# Substitutions in a nanobody against a CheY family response regulator

The target was a CheY family response regulator of the chemotaxis signal relay system from Gammaproteobacteria.

Target sequence: MKKRILLVEDNLATQSQLIEILQALGYSPATANDGLGGLNLALNKRFDLIITDHKMPLMDGLVLARNLREDSFYKNVPIVLLTTDDYSLVAARAEKLNINTVLAKPLNKGDLAAALNDYAEQDIA

Starting nanobody, numbered sequentially along the chain: EVQLVESGGGVVQPGGSLRLSCVASRISISSRQMAWYRQTPGNQRDWLATITNSGSAAYADSVKGRFTVSRDNAKNTVYLQMNSLRPEDTALYYCRDSSSNYWGQGTLVTVSS

Folding the sequences together gives this model.
Amino acid sequence: MKKRILLVEDNLATQSQLIEILQALGYSPATANDGLGGLNLALNKRFDLIITDHKMPLMDGLVLARNLREDSFYKNVPIVLLTTDDYSLVAARAEKLNINTVLAKPLNKGDLAAALNDYAEQDIA
Amino acid sequence: EVQLVESGGGVVQPGGSLRLSCVASRISISSRQMAWYRQTPGNQRDWLATITNSGSAAYADSVKGRFTVSRDNAKNTVYLQMNSLRPEDTALYYCRDSSSNYWGQGTLVTVSS
């Protein structure tokens, strides 16, 4: 039940809100404020789930996902992309990068809980 | 243009049941997370239920055990089965595409004693 979650979000107010939601759901996420920081943290520690904002300066969430998918450990780790764009605009790139869930902002606690529950029962045999 | 169209609302007595439908056009729901909300006058929309693209469901405590969300991707439709309805369930019910933040126009459910 204790998935190690990395949250990558450059807006501090949004990051704080997402931390509160995750904590209310029983998680204690590690955080990064940009895609490069997120990538560095992910490669130096192991996470079971990545939640990333789509639009961020320097390295955005799709570029972060591409870099993670090049690492053998993160080839199949679930990634949740948070976006203000229409899903149709990111769908092809998300599918190519094996991004498991795209959620639109503003985010609801129940929607995030539902997405996380999809991955909660993914125990390794 | 993307549309989500809710239907199935109406007037029902306490203890009754209704099934709401949400039909999507110009998008496929098969890869999208879909949700139901409701709103009473003067209040924010309240989350009720979510069904993920894989078919898993989550519910608000106020409706758990009474409401069931489901999807039929072939018909591009999401359903909300509402049982054991109470007067406090009276509201305008909305379907949402949680992957793109699209909303329907709502369908009214009135539970009158």

All structures and binding effects described here were computed, not measured.

## Q33N + T50K

The binding prediction for Q33N + T50K was a large loss. Binder Q33 (CDR1) and T50 (CDR2) had both hydrogen-bonded to target D111, and the variant could not be placed reliably. Despite its complementary charge, lysine may have been too long, although its effect was not isolated.

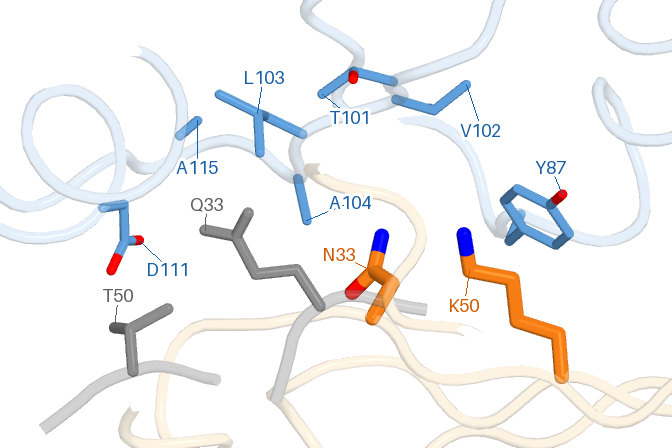
Q33N + T50K near target L103 and D111, with old side chains gray, new ones orange and target residues blue. In every panel, a dashed line is a polar contact in that particular model; only those that persist from model to model count as bonds in the text.

## A35H

With the starting design as the baseline, A35H sharply lowered predicted affinity. Binder A35 (CDR1) had only grazed target D111, and histidine gave no dependable complex, suggesting too little room for a ring.

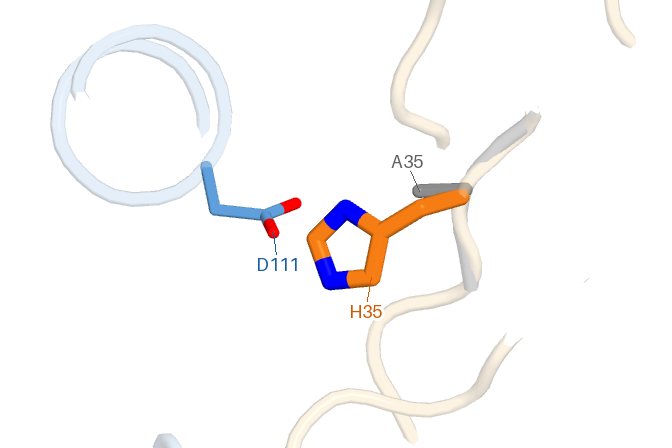
A35H laid onto the earlier design's pose, with target D111.

## T52N + S54G + S99L

T52N + S54G + S99L appeared to impair modelled binding severely. Binder T52 and S54 (CDR2) had hydrogen-bonded to target D118, and binder S99 (CDR3) to the backbone of target V102. Removing these three hydroxyls may explain why no clear binding mode emerged.

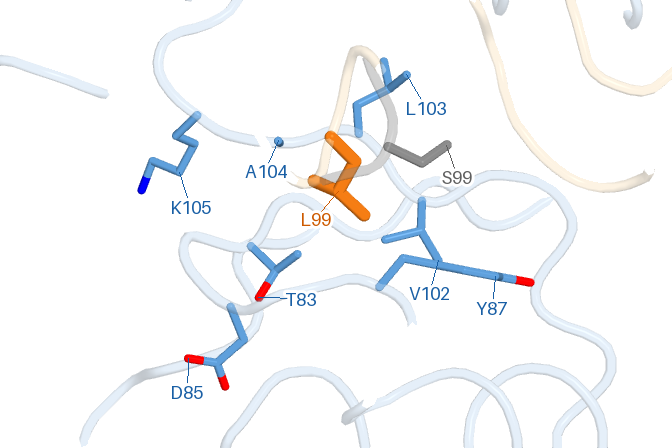
S99L laid onto the earlier design's pose, with target Y87 and V102.

## A35L + S98G + Y102G

The prediction for A35L + S98G + Y102G was a large loss of binding. In CDR3, S98 had hydrogen-bonded to target D111 and Y102 to target D86. Glycine offers neither side-chain bond, and leucine may have crowded target D111, but the variant's placement was too uncertain to tell.

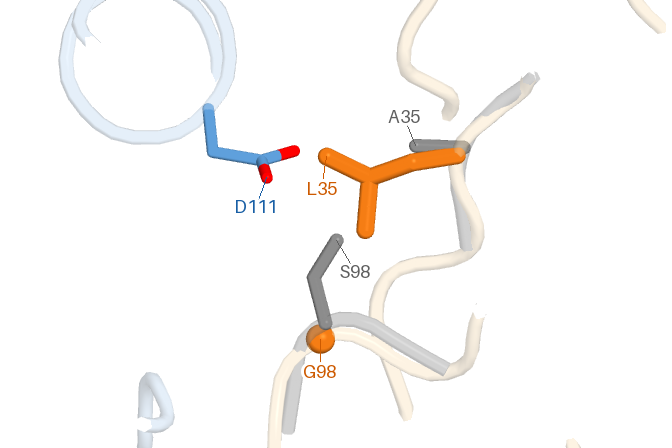
S98G and A35L laid onto the earlier design's pose, with target D111.

## I27Y + S98G + S99T

Relative to the starting design, I27Y + S98G + S99T greatly lowered computed affinity. Binder I27 had made no lasting contact, whereas S98 and S99 had bonded to the target backbone at A104 and V102. No reliable complex formed in the model, perhaps because flexible glycine and branched threonine disturbed this pairing.

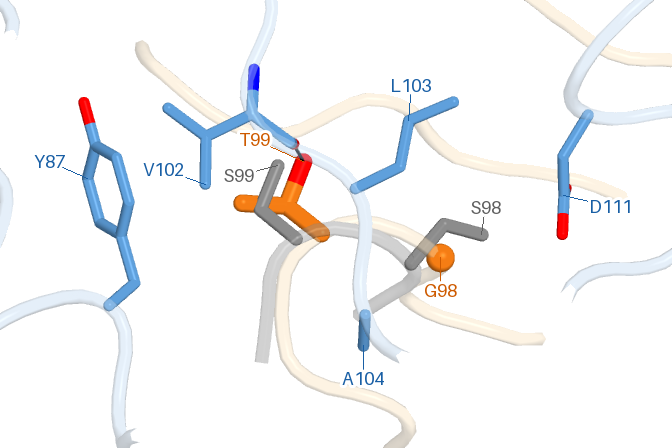
S99T and S98G with target V102, A104 and D111.

## I27Y + S100M

I27Y + S100M appeared to weaken predicted binding markedly. Binder S100 (CDR3) had hydrogen-bonded to target D86 and the backbone of target Y87. Methionine's bulk may have interfered, but the variant had no trustworthy placement and I27Y could also have contributed.

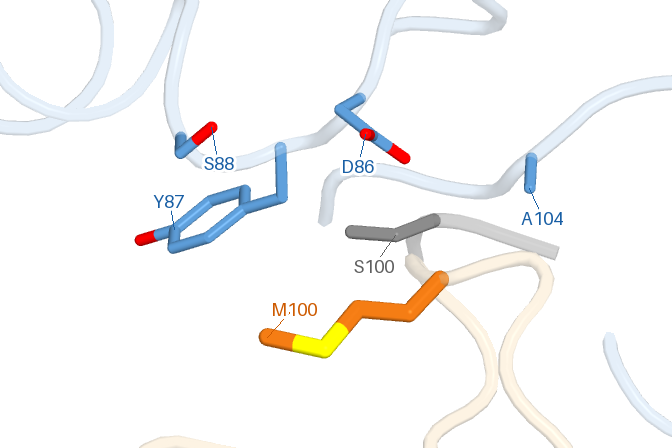
S100M with target D86, Y87 and S88.

## S54T + R96K + S100L

The computed result for S54T + R96K + S100L was a large loss of binding, so the starting design remained in place. Binder R96 (CDR3) had formed a salt bridge with target D111 and a hydrogen bond to the backbone of target P106. The variant's orientation was unresolved. Lysine may not span both partners as arginine did, and leucine again added bulk at binder position 100.

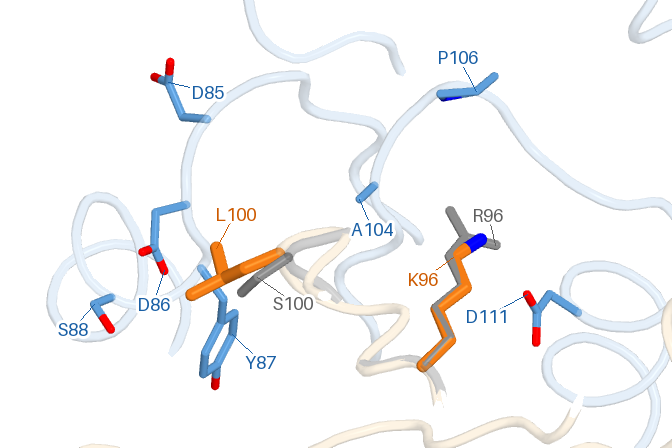
S100L and R96K laid onto the earlier design's pose, with target D86, Y87, P106 and D111.

## Q33L

Against the starting design, Q33L raised predicted affinity and became the best design so far. Leucine gave up glutamine's hydrogen bonds to target D111 but kept contact with target L103 and reached target T101, while binder S98 settled against target D111. A nonpolar side chain probably suited this strand surface better, especially as the aspartate had other partners.

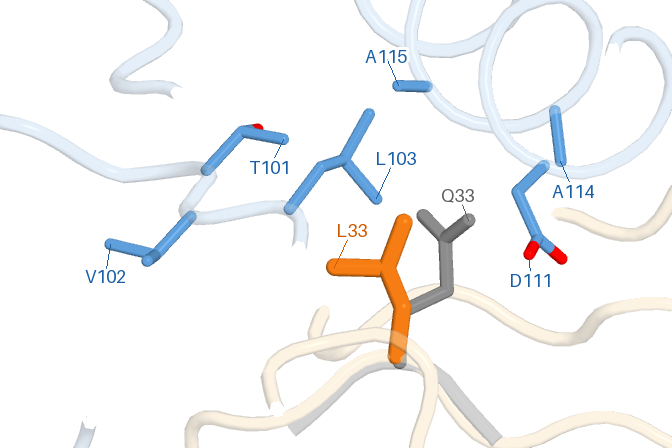
Q33L with target T101, L103 and D111.

## N101V

N101V appeared to impair modelled binding relative to the Q33L design. Binder N101 (CDR3) had only brushed target A104, K105 and P106, and valine made no persistent contact. The salt bridge from binder R96 to target D111 also disappeared, suggesting that asparagine supported the loop's shape.

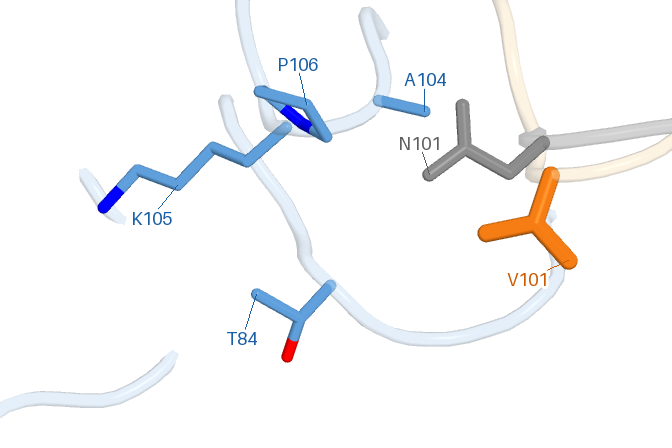
N101V with target A104, K105 and P106.

## T50S

The binding prediction for T50S was essentially no change, and threonine was retained. Serine kept the hydrogen bond to target D111 but lost close packing with it and with target A114. Gains elsewhere, including binder A58 against target A113, may have compensated.

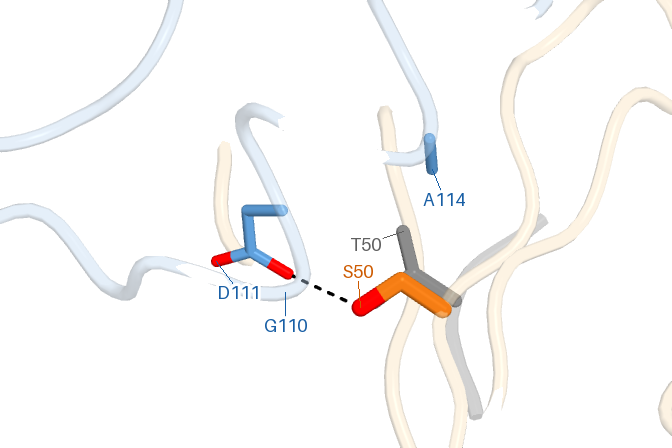
T50S with target G110, D111 and A114.

## S99D

With the best design so far as the baseline, S99D sharply lowered expected affinity. Serine had rested against target Y87 and bonded to the backbone of target V102, whereas aspartate yielded no credible complex. A carboxylate is costly to bury and cannot donate a hydrogen bond, either of which could explain the loss.

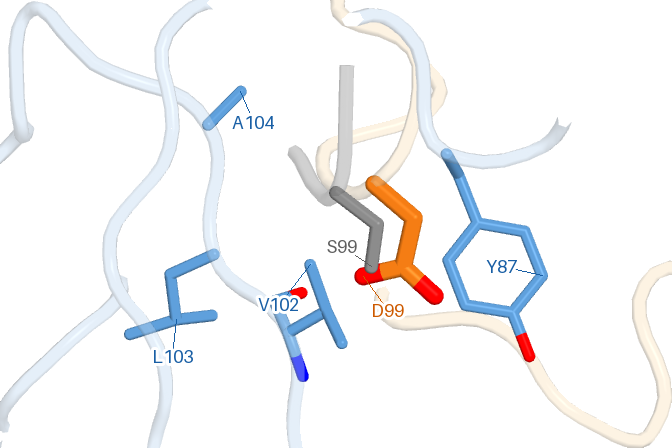
S99D with target Y87 and V102.

## N53L + S56T + R96H

N53L + S56T + R96H appeared to impair computed binding severely. Binder position 53 still only skimmed target N100, and T56 kept the hydrogen bond to target D118 while adding packing. Binder H96, however, hardly reached target D111, making the lost salt bridge the likeliest cause, though not an isolated one.

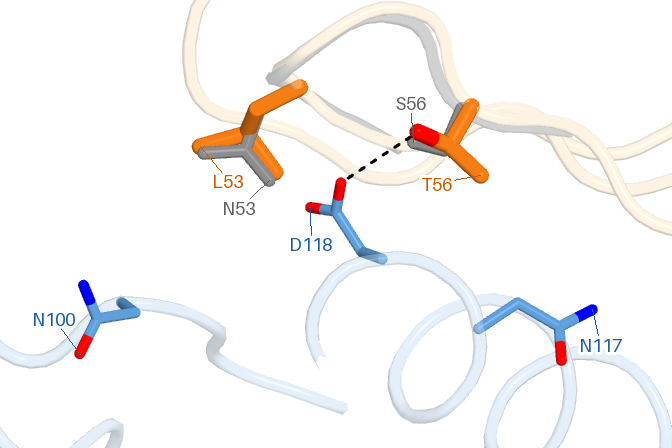
S56T and N53L with target N100, N117 and D118.

## S54R + A57T

The binding prediction for S54R + A57T was a gain, and both were carried forward with Q33L. Binder R54 lay against target D118 in place of serine's hydrogen bond, and the backbone of binder T57 bonded to target N117. Binder S56 and A58 also gained contacts, suggesting that the pair seated CDR2 more closely along the target helix.

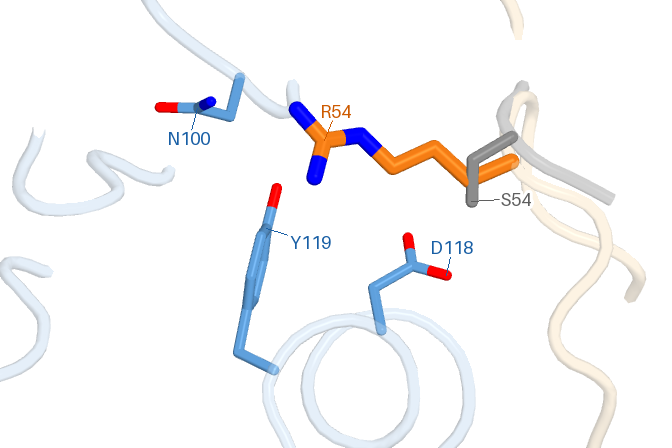
S54R with target N100, D118 and Y119.

## R32Y + L33N + R96L

Compared with the best design so far, R32Y + L33N + R96L greatly lowered predicted affinity. Binder R32 had contacted target Y87, L33 had covered target T101 and L103, and R96 had paired with target D111. No dependable arrangement was found, plausibly because both nonpolar packing and charge pairing were removed.

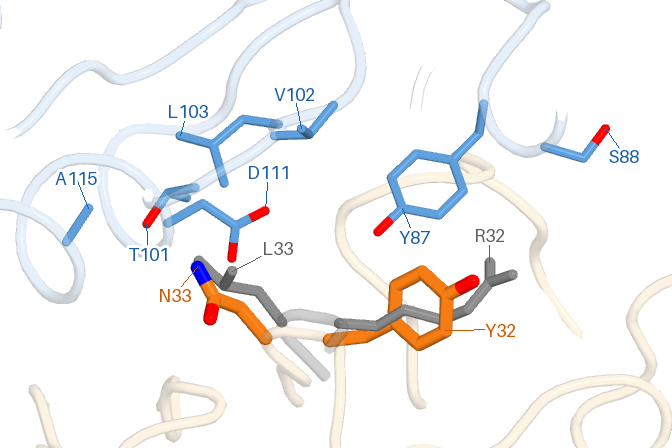
L33N and R32Y with target Y87, T101 and L103.

## S31F

S31F appeared to leave modelled binding about the same and was not kept. Serine and phenylalanine both lay against target Y87, so the ring brought this CDR1 position no new partner.

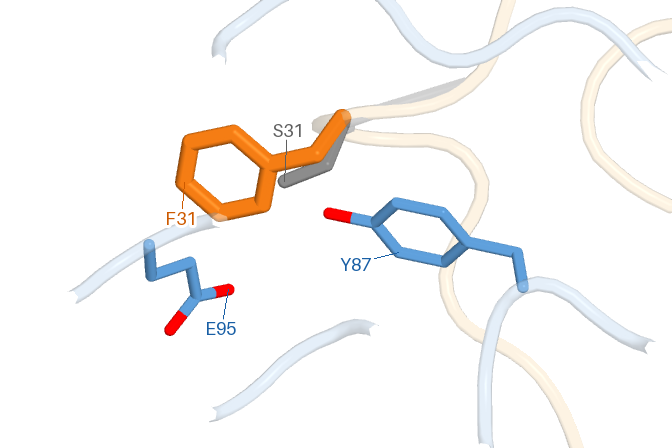
S31F with target Y87 and E95.

## R54L + S100A + Y102K

The binding prediction for R54L + S100A + Y102K was a gain, and all three were kept. Binder L54 contacted target Y119 as well as D118. Binder A100 rested on target Y87 and K102 made no lasting contact, so both positions lost their hydrogen bonds to target D86. Elsewhere, binder L33 reached target A115, and binder S31 switched from packing to hydrogen bonding with target Y87. The added packing may have outweighed the lost bonds, but no single substitution could be credited.

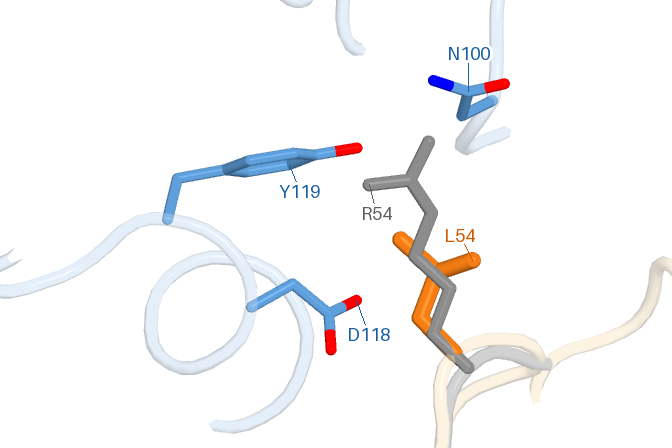
R54L with target N100, D118 and Y119.

## T52L

Against this updated design, T52L sharply lowered computed affinity and was not kept. Threonine had fitted against target A114 and D118 and hydrogen-bonded to the latter. The variant could not be positioned with confidence, probably because leucine is larger and lacks the hydroxyl.

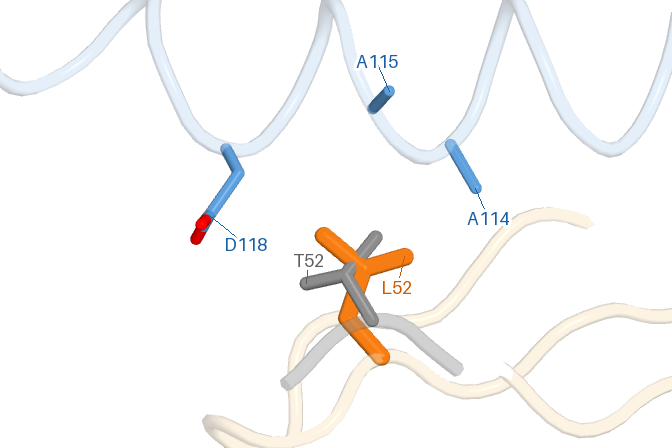
T52L with target A114, A115 and D118.

## Q33L + S54L + A57T + S100A + Y102K in combination

The best design overall carried these five substitutions. Its interface was modelled with confidence, and its predicted binding was far better than that of the starting design.

Final sequence: EVQLVESGGGVVQPGGSLRLSCVASRISISSRLMAWYRQTPGNQRDWLATITNLGSTAYADSVKGRFTVSRDNAKNTVYLQMNSLRPEDTALYYCRDSSANKWGQGTLVTVSS

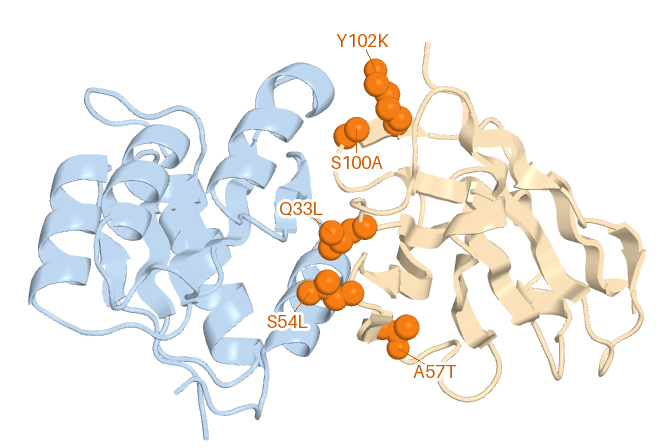
The final complex, with the target pale blue, the binder pale orange and side chains that differ from the start as orange spheres.

## What the predictions favored

The predictions favored compact polar groups and an arginine around two aspartates of the target helix. Binder T50, R96 and S98 engaged target D111, while binder T52 and S56 engaged target D118. Serine or threonine served at binder position 50, but every variant replacing T52, R96 or S98 fared far worse, mostly alongside other substitutions. The same held for binder S99, which joined S98 in bonding to the target strand's backbone.

Around this polar core, the predictions favored nonpolar packing. The clearest case was leucine at binder position 33, against target T101 and L103. Binder L54 beside target Y119, T57 beside target N117 and A100 beside target Y87 were favored only as parts of combinations, and the hydrogen bonds to target D86 appeared dispensable.

On the binder, the predictions argued against bulk at positions 35 and 52, probably also at 50 and 100, and against negative charge at 99. They also disfavored valine in place of N101, a residue that scarcely met the target but may have helped hold R96 in its salt bridge.